User: The target is the bacterial transcriptional regulator MntR: MHKRVDLTESLEDYLETILMLEEANHVARSRDIAANMGIQRGSVTSMLKNLAEKELINYEPYGYITLTPEGKNIAREITKRHALLKDFFTRVVQIDSEKADVMACKMEHSVDRDSLEKLTRFIEFIDKCPRTGKEWIDSFKNFCIAGEKDWSGCFACIKECENRHMEKRSDSA

The starting binder is a nanobody: QLQLVESGGGLVQAGGSMRLSCAASRNIGLNAMGWHRQAPGKQRELVAKIFRDVTNYADSVKGRFTISRDNTKNTVYLQMNSLKVEDTAVYYCAARDVFTNEEYWGQGTQVTVSS

Co-folded model of the target and the binder:
């Protein structure tokens, strides 16, 4: 089994949770971490010690936890991955927000780092490309609701995109 | 640039309820969102904050106010129950980007609680 440069899924979940508590409450406490993650307080202590040994958190005697600069950078990256996947599922795929949140949490740990980066760039491309922006997404939503679409209008859209991107074709689509 | 527009303020009797809305101009999934208020002659104070599923409230509003968010509508809400005359203030929606630390503020909405 490969020894990863990245943290385990469990440790990443803790960092993300600590960031959430810091952003909302200014401090994170062991009981709040346990409550947010739906686990026993005793289970939290060993994971916090592990994170402290890795110099990713400052572990205070009275249960106050803060992120180190490195810990915060990692937590922010994980939070960005979560937000990206949730936005994709809710806005593009149009999955219920609660289900999308659960799926984003699980999927961010299952996708390798290179694949997640490409997904990130794909979503950014959808947002910025004149062809695929909000109107394209709304068209997809209407297709899902109606079950039918008049594809004649899409030829004009395709031709406009073809003129903009002469080196690219939609043969693979 | 994120723009925030508050709505739902107005005049309400003490003991009544009111719901404020804050519409954001783009996705707020990466923002810590909050409500602040400023009463005449006083400093602006935090009322409630939300980031993801974590919320925090000022002691003066705990149990009476509830902050929530709907990311699909890019909207944050403040449900205010059991309103008191002391709750009279201009209420501001605020957002802070977790990655850049840049802060954004709405123009505010007046809430007036009459006895």
């Amino acid at each position: 089994m490969h020894k990863r440069v990245d943290l385990t899924e469990s440790l990443e979940d803790y960092l993300e949770t600590i960031l959430m508590l810091e952003e909302a409450n200014h401090v994170a406490r062991s009981r709040d971490i346990a409550a947010n993650m739906g686990i026993q307080r005793g289970s939290v202590t060993s994971m916090l010690k592990n994170l402290a040994e890795k110099e990713l958190i400052n572990y205070e005697p009275y249960g106050y936890i803060t992120l180190t600069p490195e810990g915060k950078n990692i937590a922010r990256e994980i939070t960005k991955r979560h937000a990206l996947l949730k936005d994709f599922f809710t806005r593009v795929v149009q999955i219920d927000s609660e289900k999308a949140d659960v799926m984003a949490c699980k999927m961010e740990h299952s996708v390798d780092r290179d694949s997640l980066e490409k997904l990130t760039r794909f979503i950014e491309f959808i947002d910025k490309c004149p062809r695929t922006g909000k109107e394209w997404i709304d068209s997809f939503k209407n297709f899902c609701i109606a079950g039918e679409k008049d594809w004649s209008g899409c030829f004009a859209c395709i031709k406009e995109c073809e003129n903009r991107h002469m080196e690219k074709r939609s043969d693979s689509a | 640039q994120l723009q925030l527009v508050e709505s739902g303020g107005g005049l309400v009797q003490a003991g009544g309820s009111m719901r404020l809305s804050c519409a954001a101009s783009r996705n707020i999934g990466l923002n810590a969102m909050g409500w602040h208020r400023q009463a005449p002659g006083k400093q602006r104070e935090l009322v409630a904050k939300i980031f993801r599923d974590v919320t925090n409230y000022a002691d003066s509003v705990k149990g009476r106010f509830t902050i929530s968010r709907d990311n699909t509508k890019n909207t944050v809400y403040l449900q205010m129950n059991s309103l008191k005359v002391e709750d009279t203030a201009v209420y501001y929606c605020a957002a802070r980007d977790v990655f850049t630390n840049e802060e954004y503020w709405g123009q505010g909405t007046q809430v007036t609680v009459s006895s």

Where do they meet?

Expert: On a mostly helical surface including MntR's Glu16, Met20, Glu23 and the stretch from Arg76 to Asp87. Numbering is sequential along each chain, not by an antibody scheme. All structures and binding changes here are computed, not measured.

User: The first step puts isoleucine in place of binder Arg52, which salt-bridges MntR's Glu16, rests against Met20 and His82, and hydrogen-bonds to that histidine. Stronger or weaker?

Expert: Far weaker, by prediction, with no reliable pose. Isoleucine presumably lacks the reach and charge to replace those polar links.

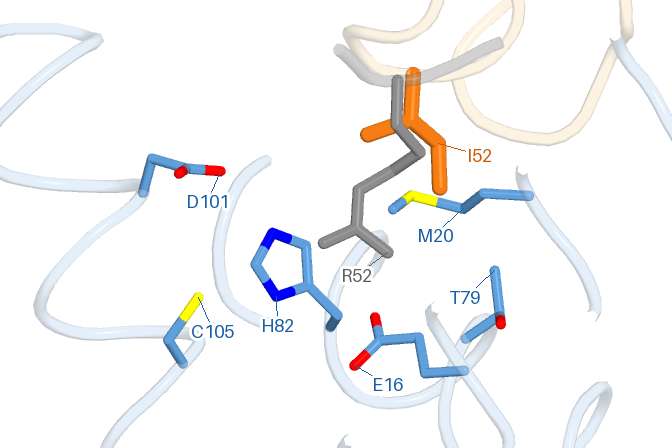
Isoleucine (orange) in place of binder Arg52 (gray), with MntR's Glu16, Met20 and His82 (blue). These views use one predicted model apiece and draw its polar contacts as dashes; only those that persist from model to model count as bonds in the text.

User: Binder Leu30 lies against MntR's Lys80 and Ala83. Does isoleucine in its place leave binding unchanged?

Expert: No, predicted binding goes down, and the pose is uncertain. The two are the same size, so branching may matter.

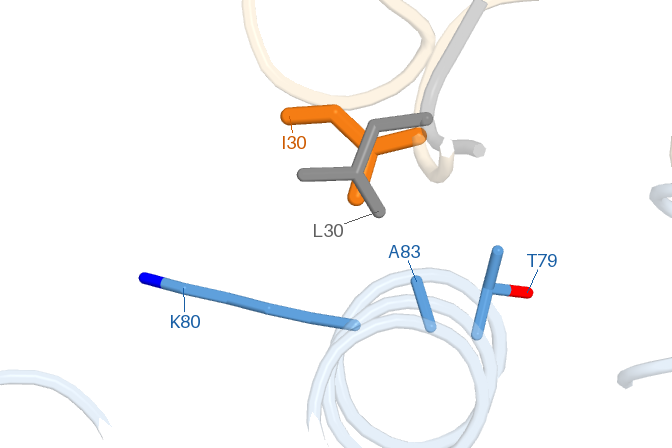
Isoleucine in place of binder Leu30, with MntR's Thr79, Lys80 and Ala83.

User: Is methionine in place of binder Val54, which touches MntR's Met20, Leu21 and Ala24, bad news?

Expert: Yes, modelled binding weakens. No dependable pose emerges, but the longer side chain may crowd this patch.

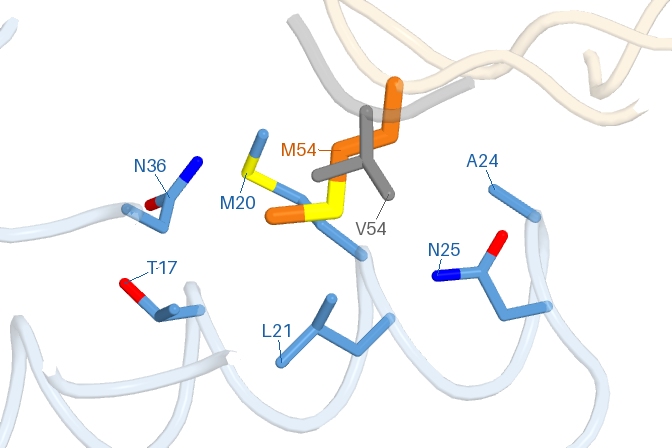
Methionine in place of binder Val54, with MntR's Met20, Leu21 and Ala24.

User: Take methionine in place of binder Leu30, beside MntR's Lys80, and glycine in place of binder Arg52, the partner of MntR's Glu16. Stronger or weaker?

Expert: Much weaker in the prediction, with no trustworthy placement. Losing arginine's salt bridge is a plausible cause, though the edits aren't separated.

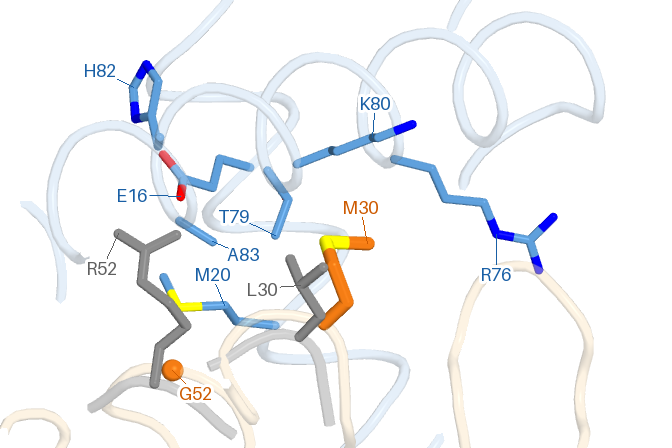
Methionine and glycine in place of binder Leu30 and Arg52, with MntR's Glu16, Lys80 and His82.

User: Does tryptophan in place of binder Val54, against MntR's Met20, Leu21 and Ala24, leave binding unchanged?

Expert: No, computed binding falls sharply, and the pose is unresolved. Tryptophan fares worse than methionine, suggesting limited room.

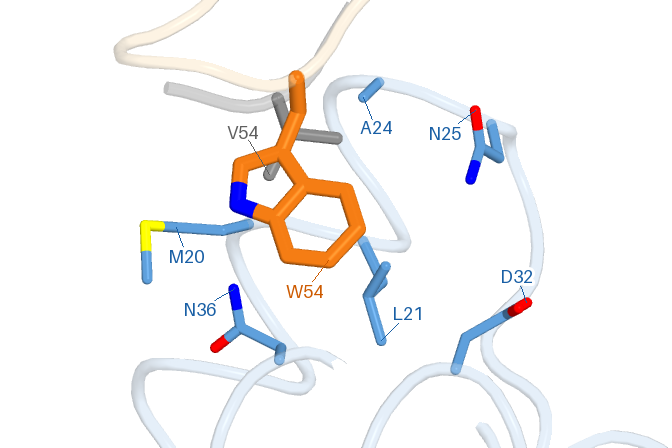
Tryptophan in place of binder Val54, with MntR's Met20, Leu21 and Ala24.

User: Binder Leu30 contacts MntR's Lys80 and Ala83, while binder Ala32 only grazes MntR's Glu23. Is tyrosine in place of each bad news?

Expert: Yes, predicted binding is far weaker, with no clear pose. Either ring, or both, may be too bulky. The starting design remains the parent sequence.

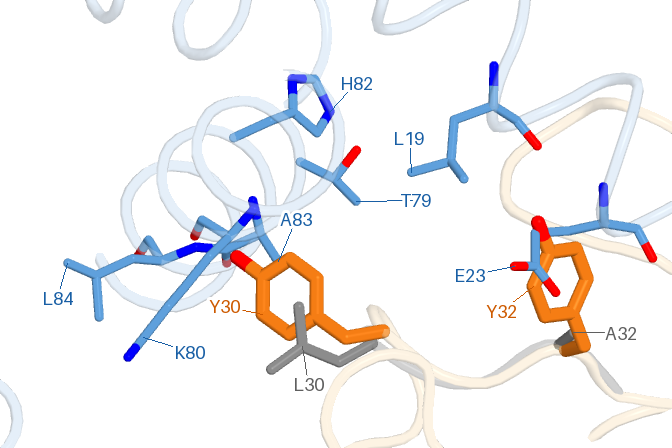
Tyrosines in place of binder Leu30 and Ala32, overlaid on the parent's pose, with MntR's Glu23, Lys80 and Ala83.

User: Next come alanine in place of binder Val54, on MntR's Met20, Leu21 and Ala24, and lysine in place of binder Arg96, salt-bridged to MntR's Glu23. Stronger or weaker?

Expert: Stronger, as modelled, and both edits enter the parent sequence. Lysine keeps the bridge, alanine touches only Met20, and binder Arg52 gains packing against MntR's Glu16. A smaller residue at 54 may ease the fit, but neither edit can be credited alone.

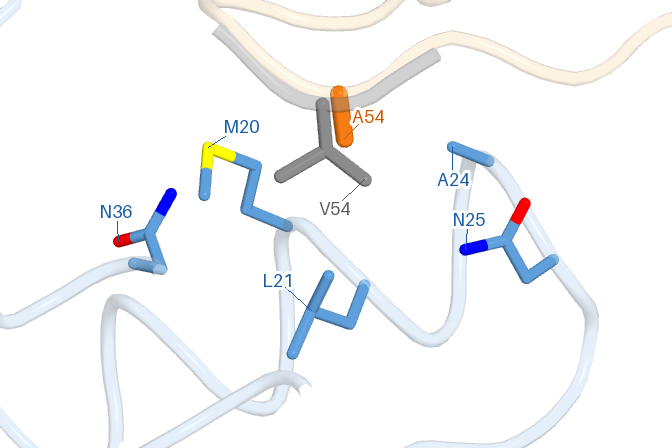
Alanine in place of binder Val54, with MntR's Met20, Leu21 and Ala24.

User: Binder Asn101 hydrogen-bonds to MntR's Arg76. Does aspartate in its place leave binding unchanged?

Expert: No, predicted binding rises, and the edit is kept. Aspartate salt-bridges Arg76, which also gains a backbone hydrogen bond with binder Phe99. These apparently outweigh repulsion from MntR's nearby Glu23.

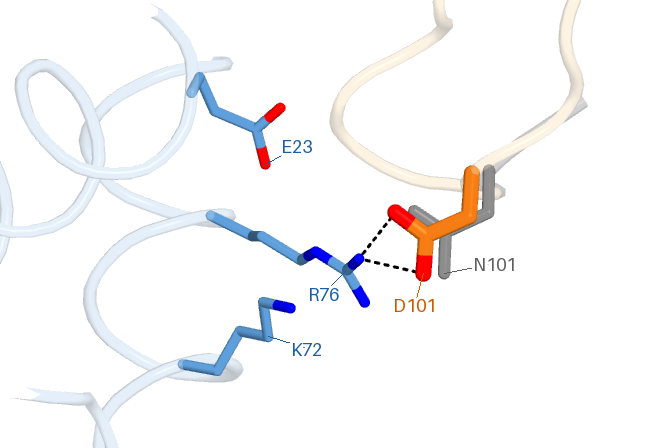
Aspartate in place of binder Asn101, with MntR's Glu23, Lys72 and Arg76.

User: Binder Asn27 hydrogen-bonds to MntR's Asp87, and binder Asn56 touches MntR's Asn25. Is tryptophan in place of Asn27, with threonine in place of Asn56, bad news?

Expert: Neither good nor bad: computed binding is about equal, so the parent sequence stands. Tryptophan keeps the hydrogen bond and covers MntR's Ala83, Leu84 and Asp87, while threonine hydrogen-bonds to MntR's Asn25 and Ala24 backbone. Binder Leu30 loses touch with MntR's Thr79, but the contacts don't clearly explain the tie.

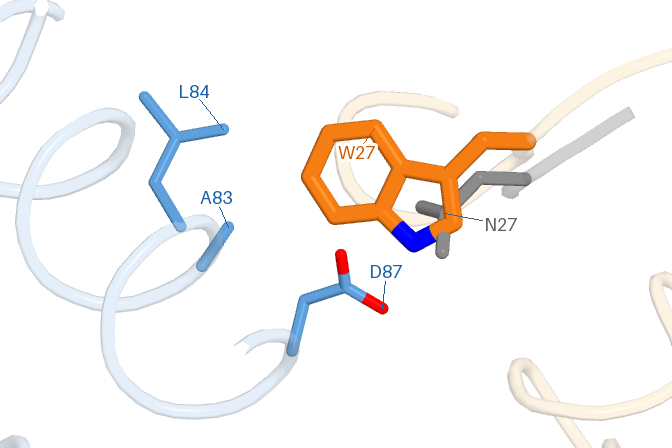
Tryptophan in place of binder Asn27, with MntR's Ala83, Leu84 and Asp87.

User: Binder Arg52 and Lys96 pair with MntR's Glu16 and Glu23, respectively. With valine in place of Arg52 and arginine in place of Lys96, is binding stronger or weaker?

Expert: It is predicted to be far weaker, with no settled pose. Arginine at 96 bridges Glu23 in the starting design, so valine seems the likelier cause, though this step doesn't isolate it.

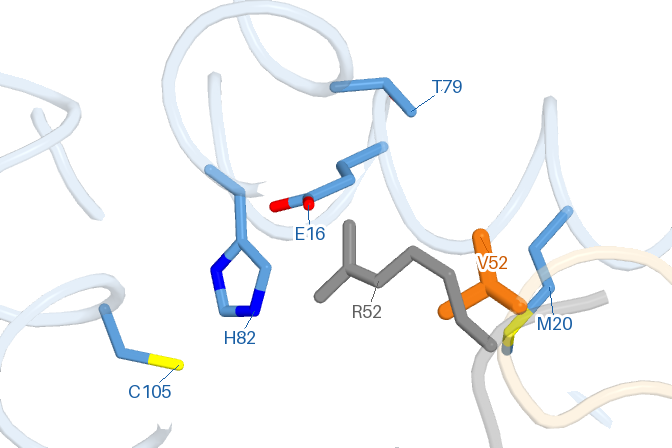
Valine in place of binder Arg52, with MntR's Glu16, Met20 and His82.

User: Binder Phe99 meets MntR's Arg76 through packing and a backbone hydrogen bond. Does methionine in its place leave binding unchanged?

Expert: No, modelled binding improves, and methionine joins the parent sequence. It keeps both contacts and reaches MntR's Lys80. Its flexible chain may lie more easily along the hydrocarbon stems of those basic residues.

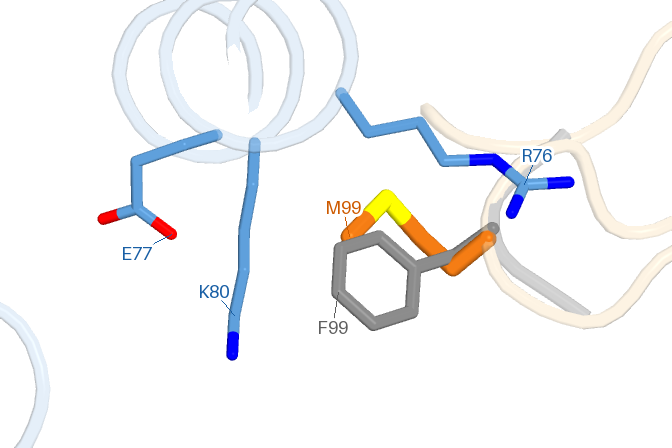
Methionine in place of binder Phe99, with MntR's Arg76, Glu77 and Lys80.

User: Is leucine in place of binder Phe51, which sits against MntR's Met20, Glu23 and Thr79, bad news?

Expert: Yes, predicted binding drops steeply. Leucine misses Thr79, and the binder loses its hydrogen bond from Arg52 to MntR's His82 and the backbone one from Met99 to MntR's Arg76. The ring probably braces the surrounding interface.

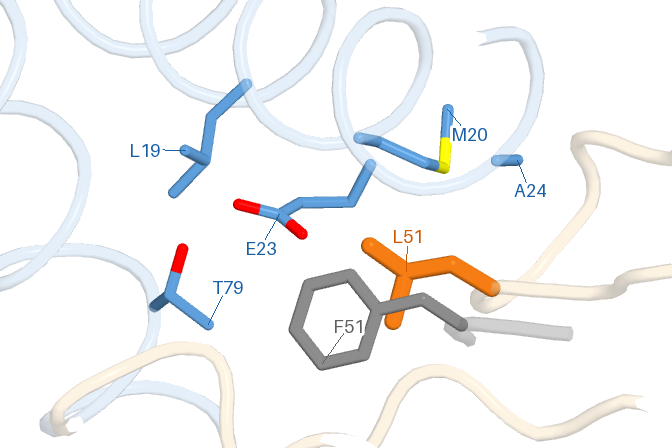
Leucine in place of binder Phe51, with MntR's Met20, Glu23 and Thr79.

User: Binder Val98 touches MntR's Glu23, binder Met99 touches MntR's Arg76 and Lys80, and both make backbone hydrogen bonds to Arg76. Glutamine in place of Val98 and aspartate in place of Met99: stronger or weaker?

Expert: Far weaker, as computed. Glutamine adds a hydrogen bond to Glu23 and aspartate salt-bridges Lys80, but methionine's packing and backbone bond vanish. The polar gains may not repay the cost of shedding water, and either edit could contribute.

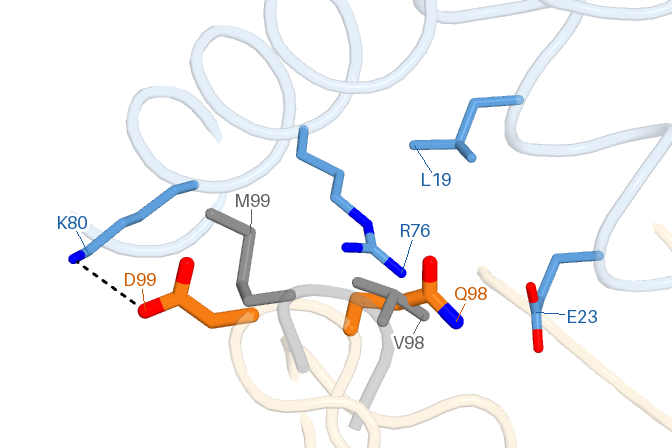
Glutamine and aspartate in place of binder Val98 and Met99, with MntR's Glu23, Arg76 and Lys80.

User: Binder Asn56 contacts MntR's Ala24 backbone and Asn25, and binder Val98 meets MntR's Glu23 and Arg76. Does methionine in place of Asn56, with glutamate in place of Val98, leave binding unchanged?

Expert: No, expected binding falls greatly, without a credible pose. Glutamate may repel Glu23, and methionine cannot donate asparagine's hydrogen bond; their shares are unknown.

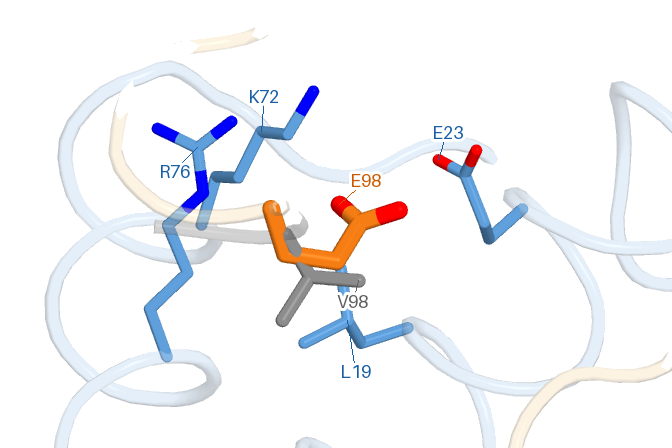
Glutamate in place of binder Val98, with MntR's Glu23, Lys72 and Arg76.

User: Is arginine in place of binder Leu30, now against MntR's Thr79, Lys80 and Ala83, bad news?

Expert: Yes, predicted binding is much weaker. The packing disappears, and arginine's positive charge sits near Lys80, which likely repels it.

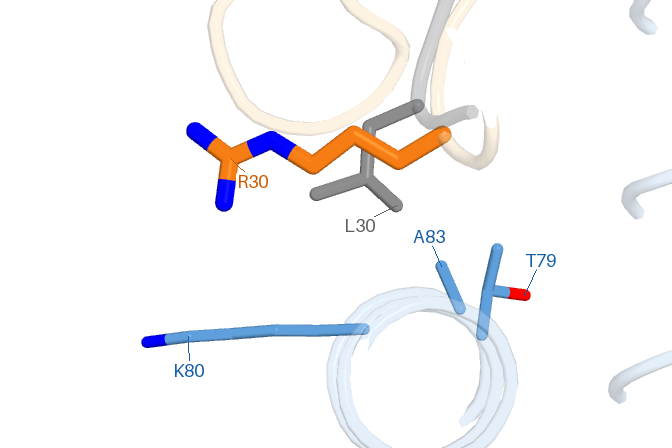
Arginine in place of binder Leu30, with MntR's Thr79, Lys80 and Ala83.

User: Which design comes out best?

Expert: The one carrying Ala54, Lys96, Met99 and Asp101, which has a confidently modelled interface and is predicted to bind far better than the start: QLQLVESGGGLVQAGGSMRLSCAASRNIGLNAMGWHRQAPGKQRELVAKIFRDATNYADSVKGRFTISRDNTKNTVYLQMNSLKVEDTAVYYCAAKDVMTDEEYWGQGTQVTVSS

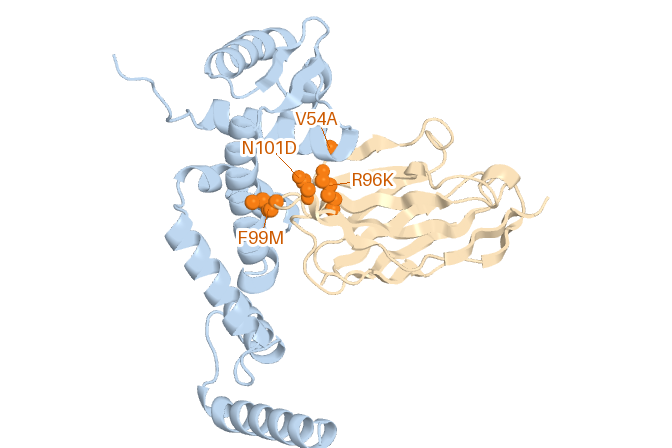
The final complex, with MntR pale blue, the binder pale orange and side chains that differ from the start as orange spheres.

User: What does this target want from a binder?

Expert: The predictions favor complementary charges: binder Arg52 and Lys96 facing MntR's Glu16 and Glu23, and binder Asp101 facing MntR's Arg76. They also favor well-fitted nonpolar side chains on the binder: an aromatic ring at 51, leucine at 30, something small at 54, flexible methionine at 99 and, less certainly, valine at 98.

They argue against replacing the binder's Arg52, shrinking its Phe51, enlarging position 54 or putting positive charge at 30. Acidic residues at 98 or 99 also look unfavorable, though only paired edits speak to that.